Biochemist: The target is a glutaredoxin domain-containing protein from unclassified Candidatus Saccharibacteria.

Target sequence: MSKNITVYTTNACAYCLMVKKYLESRGEDYKTINLDEQPDQRETLRQISGVQTVPVTVIENESSEPIVTVGWNPGKISQALSA

Starting minibinder: SNNLSPAERADLLRFMRSFVREAREAIDAGTLSRLETRQVSQIVAHFRRQVVRSPEPDRDLLRDDRRVMRRLARALERNGDYALAAELRRVGGL

In silico complex, binder last:
């Protein structure tokens, strides 16, 4: 509960589902930003990740820089969760 | 590159097993929409490719995975999603 996790998604995104389920399997709470529901957030995604594609997972601890993972990358996500 | 530690690999395997079990339960309950059937099928195919290429494959997961893949392929065919169904059967050796 000490981490803030955000997953950027769209409606028809299998890898987005995979990321969400992986986080759940790790016991992590997360919020989603669905770009089909909040299209104004597409520019935010570009600014934080450098891409316009999903999934993008942003993991923030209170005292460190956010770790931004583009795509399905369980190794990077796992390392970010342990940071 | 894919440099998972042993603990990370164990976490990933635990995730894959849980996902396959949940998929089977949803199929049994008849609760998958057409979109969900496609999404689950893509994920299970991805897991199959990962597990088959593992130096120490989980035999129970491989067996459960094929059973789920066969049921998903049949559902995809009923839905008219023939290309994905064929891919699922090819990846699963069905």
């Amino acid at each position: 509960m000490s981490k803030n996790i955000t997953v950027y998604t769209t409606n028809a995104c299998a890898y987005c589902l995979m990321v969400k389920k992986y986080l759940e399997s790790r016991g992590e709470d997360y919020k989603t930003i669905n770009l089909d529901e909040q299209p104004d957030q597409r520019e935010t995604l570009r600014q934080i990740s450098g891409v316009q594609t999903v999934p993008v997972t942003v993991i923030e601890n209170e005292s460190s820089e956010p770790i931004v993972t583009v795509g399905w990358n369980p190794g990077k996500i796992s390392q970010a969760l342990s940071a | 590159s894919n440099n998972l530690s042993p603990a990370e690999r164990a976490d990933l395997l635990r995730f894959m097993r849980s996902f396959v079990r949940e998929a089977r339960e949803a199929i049994d309950a008849g609760t998958l929409s057409r979109l969900e059937t496609r999404q689950v099928s893509q994920i299970v195919a991805h897991f199959r490719r990962q597990v088959v290429r593992s130096p120490e494959p989980d035999r129970d997961l491989l067996r459960d995975d094929r059973r789920v893949m066969r049921r998903l392929a049949r559902a995809l065919e009923r839905n008219g999603d023939y290309a994905l169904a064929a891919e699922l059967r090819r990846v699963g050796g069905l």

Structural biologist: All structures and binding outcomes here are computed rather than measured.

Biochemist: Which direction does binding move with E22D, Q39W and I43W in the binder?

Structural biologist: Sharply downward, by prediction, with no reliable pose. Originally, binder Glu22 forms a salt bridge with target Lys21, Gln39 hydrogen-bonds to the target's Asn11 backbone, and Ile43 nestles against the target's Ala14, Leu17 and Met18. Two tryptophans may crowd that surface.

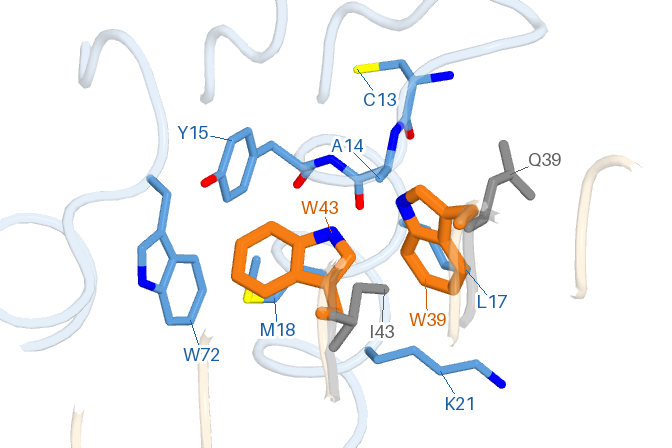
Q39W and I43W overlaid on the earlier pose near target Ala14, Leu17 and Met18, with old side chains gray, new ones orange and target residues blue. The close-ups each come from a single predicted structure, whose polar contacts are dashed; the text goes by what most predictions agree on, which may be fewer bonds.

Biochemist: Do E8Q, D11S and E22K damage the interface?

Structural biologist: Yes, predicted binding suffers, and the pose is uncertain. Binder Glu8 normally rests on target Ser78, and Asp11 grazes target Arg26. Three negative charges disappear, and the new lysine could repel target Lys21.

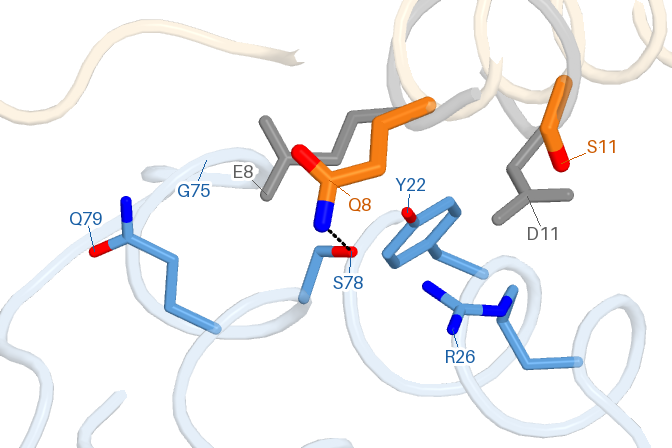
E8Q and D11S near target Arg26 and Ser78.

Biochemist: Would an L12M, I43V, F47M variant lose grip?

Structural biologist: Yes, its modelled grip loosens, leaving no dependable pose. Binder Leu12 lies against target Trp72 and Pro74, and Phe47 against target Met18. The replacements remain hydrophobic, so shape probably matters too.

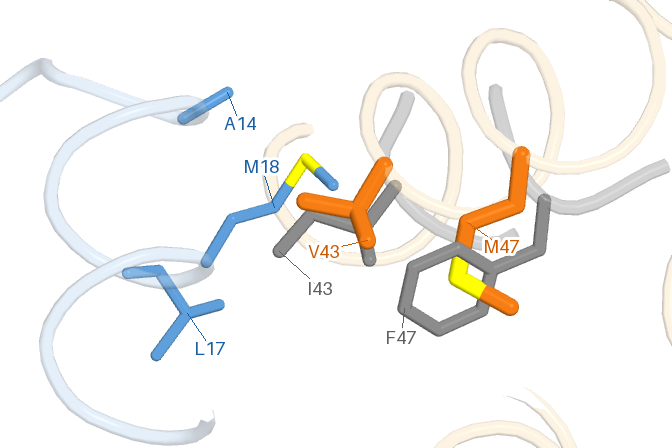
I43V and F47M beside target Ala14, Leu17 and Met18.

Biochemist: Is L12F, F15N, H46F worth pursuing?

Structural biologist: No, it is predicted to bind far worse, without a settled pose. Binder Phe15 spans target Met18, Lys21, Tyr22, Ser25 and Trp72, which small, polar asparagine could hardly cover. Phenylalanine also cannot supply binder His46's hydrogen bond to target Trp72.

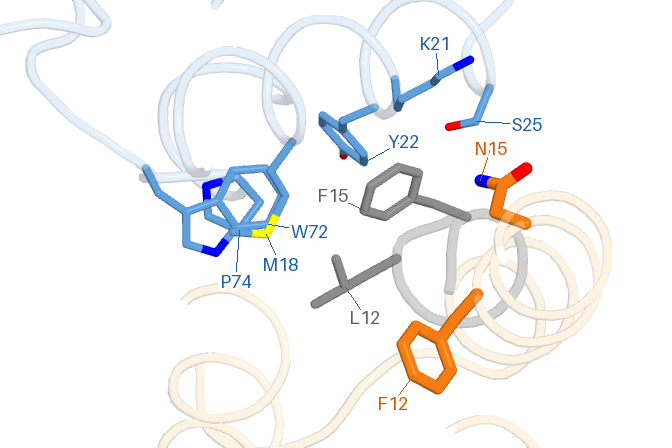
F15N and L12F overlaid on the earlier pose near target Met18, Tyr22 and Trp72.

Biochemist: Is L4I, I43L, F47Y worse than the best design so far?

Structural biologist: Yes, far worse in the prediction, and its placement is unclear. Binder Leu4 only brushes target Gly75, whereas Ile43 and Phe47 share target Met18. Altered branching or an added hydroxyl may fit that nonpolar patch poorly.

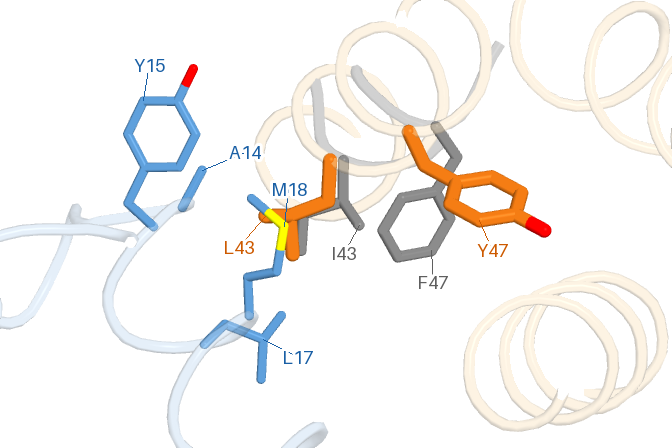
I43L and F47Y overlaid on the earlier pose near target Leu17 and Met18.

Biochemist: How does E22D, Q39I, I43L fare?

Structural biologist: Its computed binding is worse, with no trustworthy pose. Isoleucine lacks the amide that binder Gln39 offers the target backbone, and the shorter aspartate may struggle to reach target Lys21.

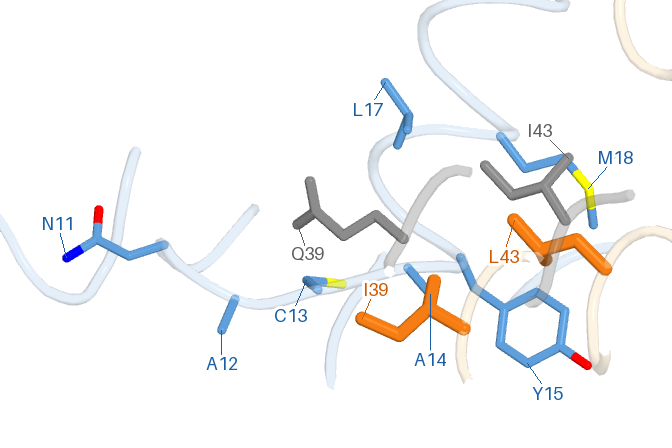
I43L and Q39I near target Asn11, Ala14 and Leu17.

Biochemist: Which way do E8R, L12A and E22L move binding?

Structural biologist: Downward, in the model, and the pose is unresolved. Alanine probably leaves target Trp72 and Pro74 less covered, while leucine cannot form a salt bridge with target Lys21.

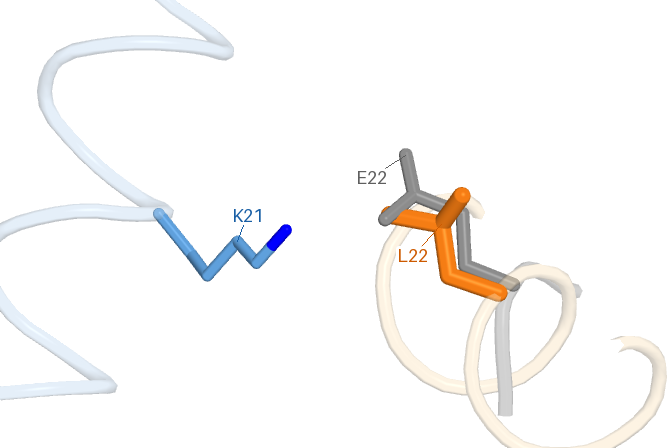
E22L overlaid on the earlier pose beside target Lys21.

Biochemist: Do D11E, E36K and Q50E harm the interface?

Structural biologist: No, they likely benefit predicted binding, and this becomes the best design so far. Where binder Asp11 grazed target Arg26, Glu11 lies against it and forms a salt bridge, plausibly through its extra reach. Binder Lys36 newly brushes target Leu17, and Glu50 makes no steady contact. No mutation can be credited alone.

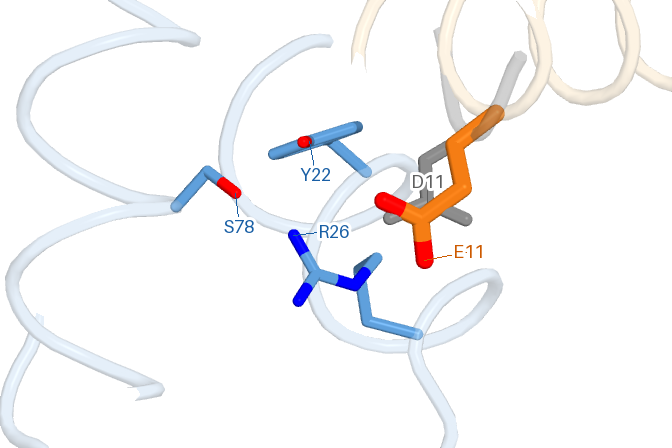
D11E near target Tyr22, Arg26 and Ser78.

Biochemist: Would adding S1D, Q39M and E56R loosen its grip?

Structural biologist: Yes, greatly, according to the prediction. Binder Met39 keeps target Ala14 and Leu17 and gains Cys13, but loses the hydrogen bond to the Asn11 backbone, which added nonpolar contact may not repay. Binder Asp1 skims only target Asn73, where serine also reached Gly75 and Lys76. Position 56 stays out of contact.

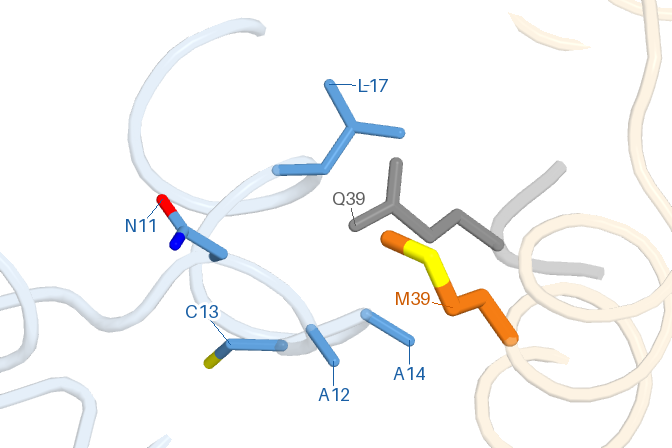
Q39M near target Asn11, Cys13, Ala14 and Leu17.

Biochemist: Does L4Q, E8R, H46R merit pursuing?

Structural biologist: No, expected binding is far weaker, with no credible pose. In the best design so far, binder His46 hydrogen-bonds to target Tyr15 and Trp72 and touches Met18. A long, charged arginine probably cannot copy that compact ring's geometry.

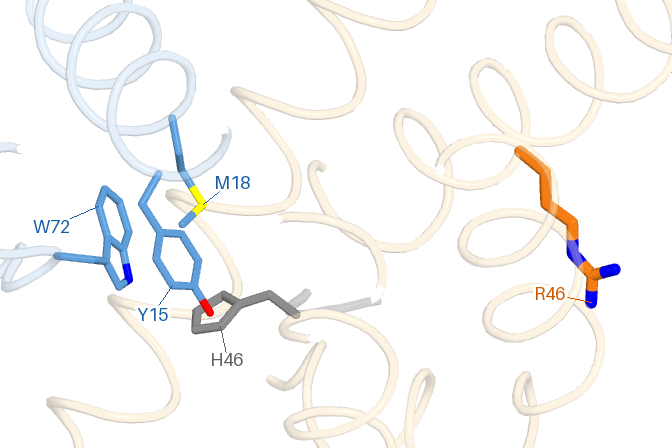
H46R overlaid on the earlier pose near target Tyr15, Met18 and Trp72.

Biochemist: Does E11Y, K36M, I43V bind worse than the best design so far?

Structural biologist: Yes, far worse by prediction, and its position is uncertain. Tyrosine removes the charge that pairs binder Glu11 with target Arg26, and valine offers the target's hydrophobic patch less surface than Ile43.

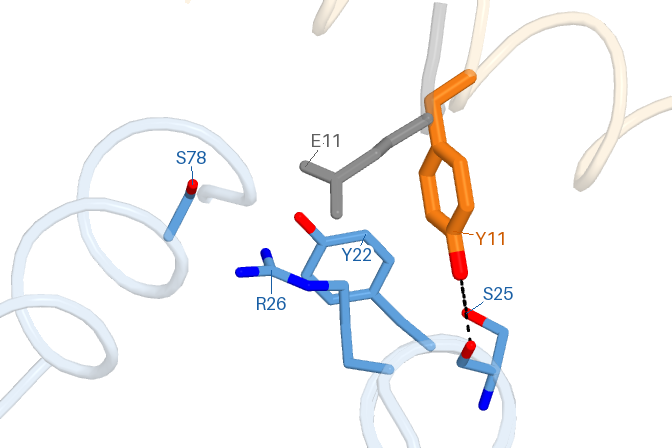
E11Y near target Tyr22 and Arg26.

Biochemist: How does L4M, V51L, R53A compare?

Structural biologist: It fares better in the model and becomes the best design so far. Binder Leu4 skimmed target Pro74 and Gly75, while Met4 settles against Gly75, perhaps because a flexible chain suits the exposed backbone there. Binder positions 51 and 53 have no steady target contact before or after, so contacts cannot explain any contribution they make.

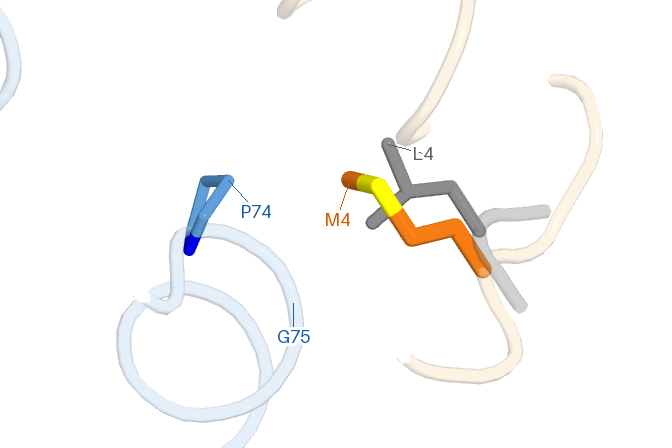
L4M beside target Pro74 and Gly75.

Biochemist: Where does binding go on adding L12F, F19W and R49N?

Structural biologist: Steeply downward, as computed, with no clear pose. Binder Leu12 meets target Trp72 and Pro74, and Phe19 lies along target Lys21, so larger side chains may not fit. Binder Arg49 has no steady contact to lose.

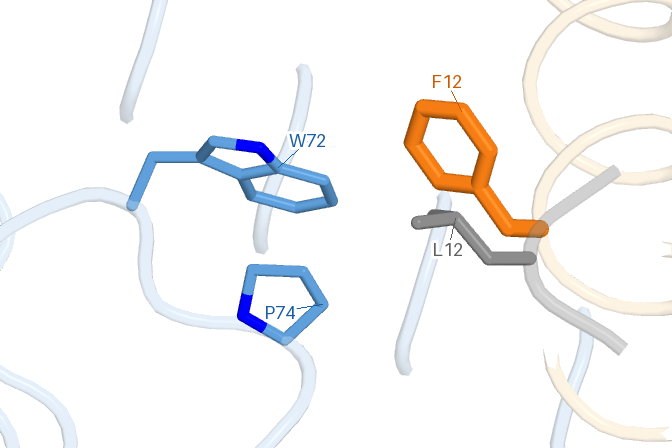
L12F overlaid on the earlier pose beside target Trp72 and Pro74.

Biochemist: Do N2L, M4L and Q39V hurt the interface?

Structural biologist: Yes, predicted binding suffers badly, and the pose is unreliable. Binder Asn2 is out of contact, but reverting Met4 may weaken the fit at target Gly75. Valine has no side-chain hydrogen bond to offer target Asn11.

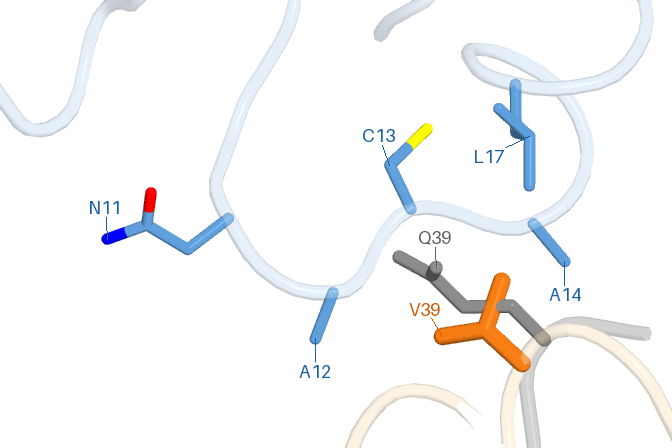
Q39V near target Asn11, Ala14 and Leu17.

Biochemist: Would E11A, L12R, L35F lose its hold?

Structural biologist: Yes, its modelled hold loosens greatly, without a definite pose. Alanine likely falls short of target Arg26, and arginine brings charge to the nonpolar contact with target Trp72 and Pro74. Phenylalanine adds bulk where binder Leu35 meets target Ala12.

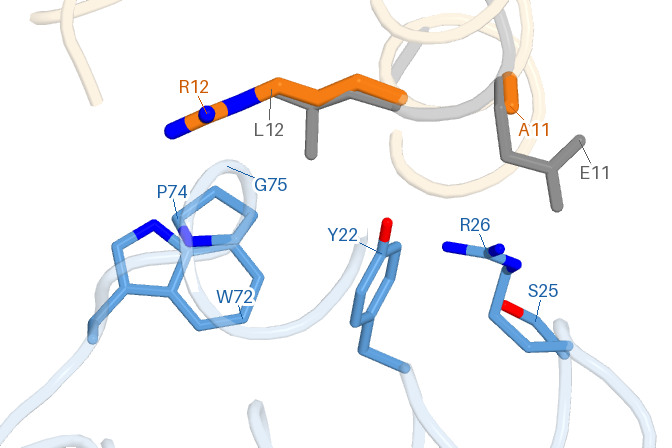
L12R and E11A overlaid on the earlier pose near target Arg26, Trp72 and Pro74.

Biochemist: Is N2F, Q39R, F47K worth taking further?

Structural biologist: No, its predicted binding is much poorer and its placement doubtful. Lysine swaps the ring against target Met18 for a charged chain. Arginine can donate hydrogen bonds, but may be too long to replace binder Gln39 at target Asn11.

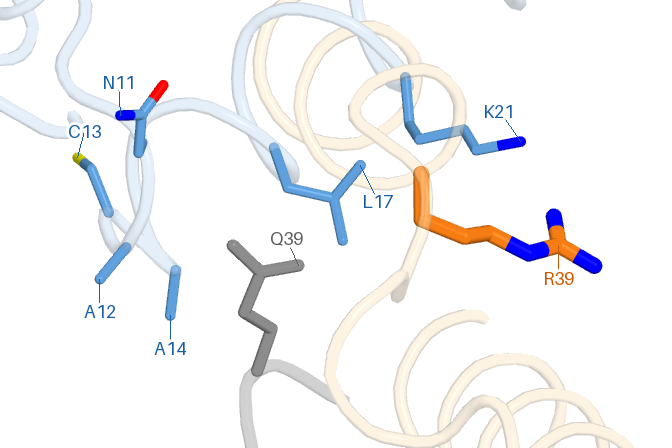
Q39R overlaid on the earlier pose near target Asn11, Ala14 and Leu17.

Biochemist: Is M4S, I43V, A86R weaker than the best design so far?

Structural biologist: Yes, far weaker, as modelled. Binder Ser4 loses target Gly75. Binder Val43 keeps target Ala14 and Met18 but loses Leu17, as does binder Gln39. Position 86 stays out of contact. Binder Glu22 regains its salt bridge to target Lys21, apparently too little to offset the lost packing.

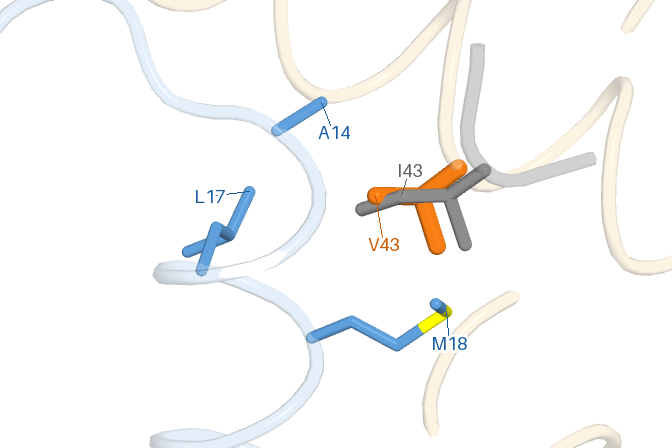
I43V beside target Ala14, Leu17 and Met18.

Biochemist: And how does N2S, E22R, E50A fare?

Structural biologist: Far worse in the prediction, with no convincing pose. By now binder Glu22 only grazes target Lys21, and Glu50 grazes target Trp72. Arginine might repel Lys21, but such light contacts do not fully explain the drop.

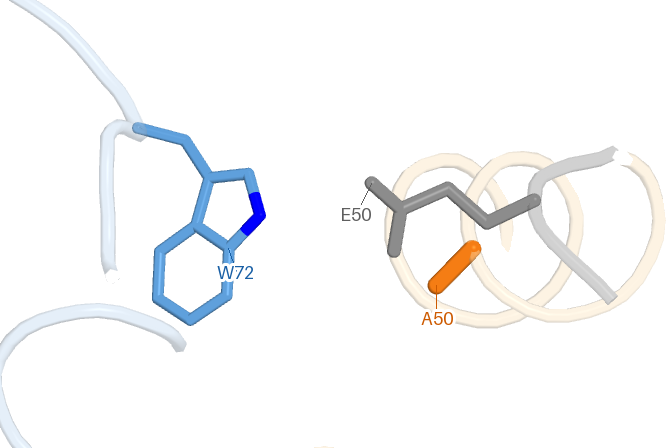
E50A overlaid on the earlier pose beside target Trp72.

Biochemist: Which design is best overall?

Structural biologist: The one carrying D11E, E36K, Q50E, L4M, V51L and R53A. It is predicted to bind far better than the start, with a confidently modelled interface.

Final sequence: SNNMSPAERAELLRFMRSFVREAREAIDAGTLSRLKTRQVSQIVAHFRRELVASPEPDRDLLRDDRRVMRRLARALERNGDYALAAELRRVGGL

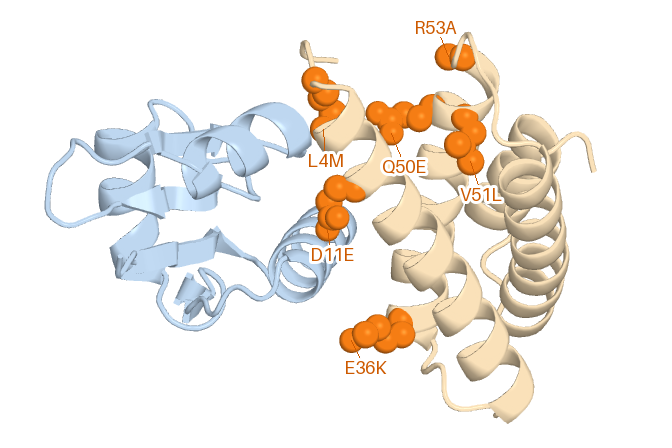
The final complex, with target pale blue, binder pale orange and side chains that differ from the start as orange spheres.

Biochemist: What does this target want from a binder?

Structural biologist: The predictions favor a closely fitted hydrophobic core on two binder helices. The first supplies Leu12 against target Trp72 and Pro74, aromatic Phe15 across the target's Met18, Tyr22 and Trp72, and Phe19 along its Lys21. The second supplies Ile43 and Phe47 around target Met18, with Leu35 and Gln42 at target Ala12 and Ala14.

They also favor precise polar partners: binder Gln39 for the target's Asn11 backbone, and His46 for its Tyr15 and Trp72. At the rim, they favor binder Met4 against target Gly75, Glu8 against Ser78, and glutamates at 11 and 22 near target Arg26 and Lys21, although those salt bridges come and go.

Avoid resizing or charging the core, replacing Gln39 or His46, and placing positive charge opposite target Lys21. Since mutations come in groups, each preference remains an inference.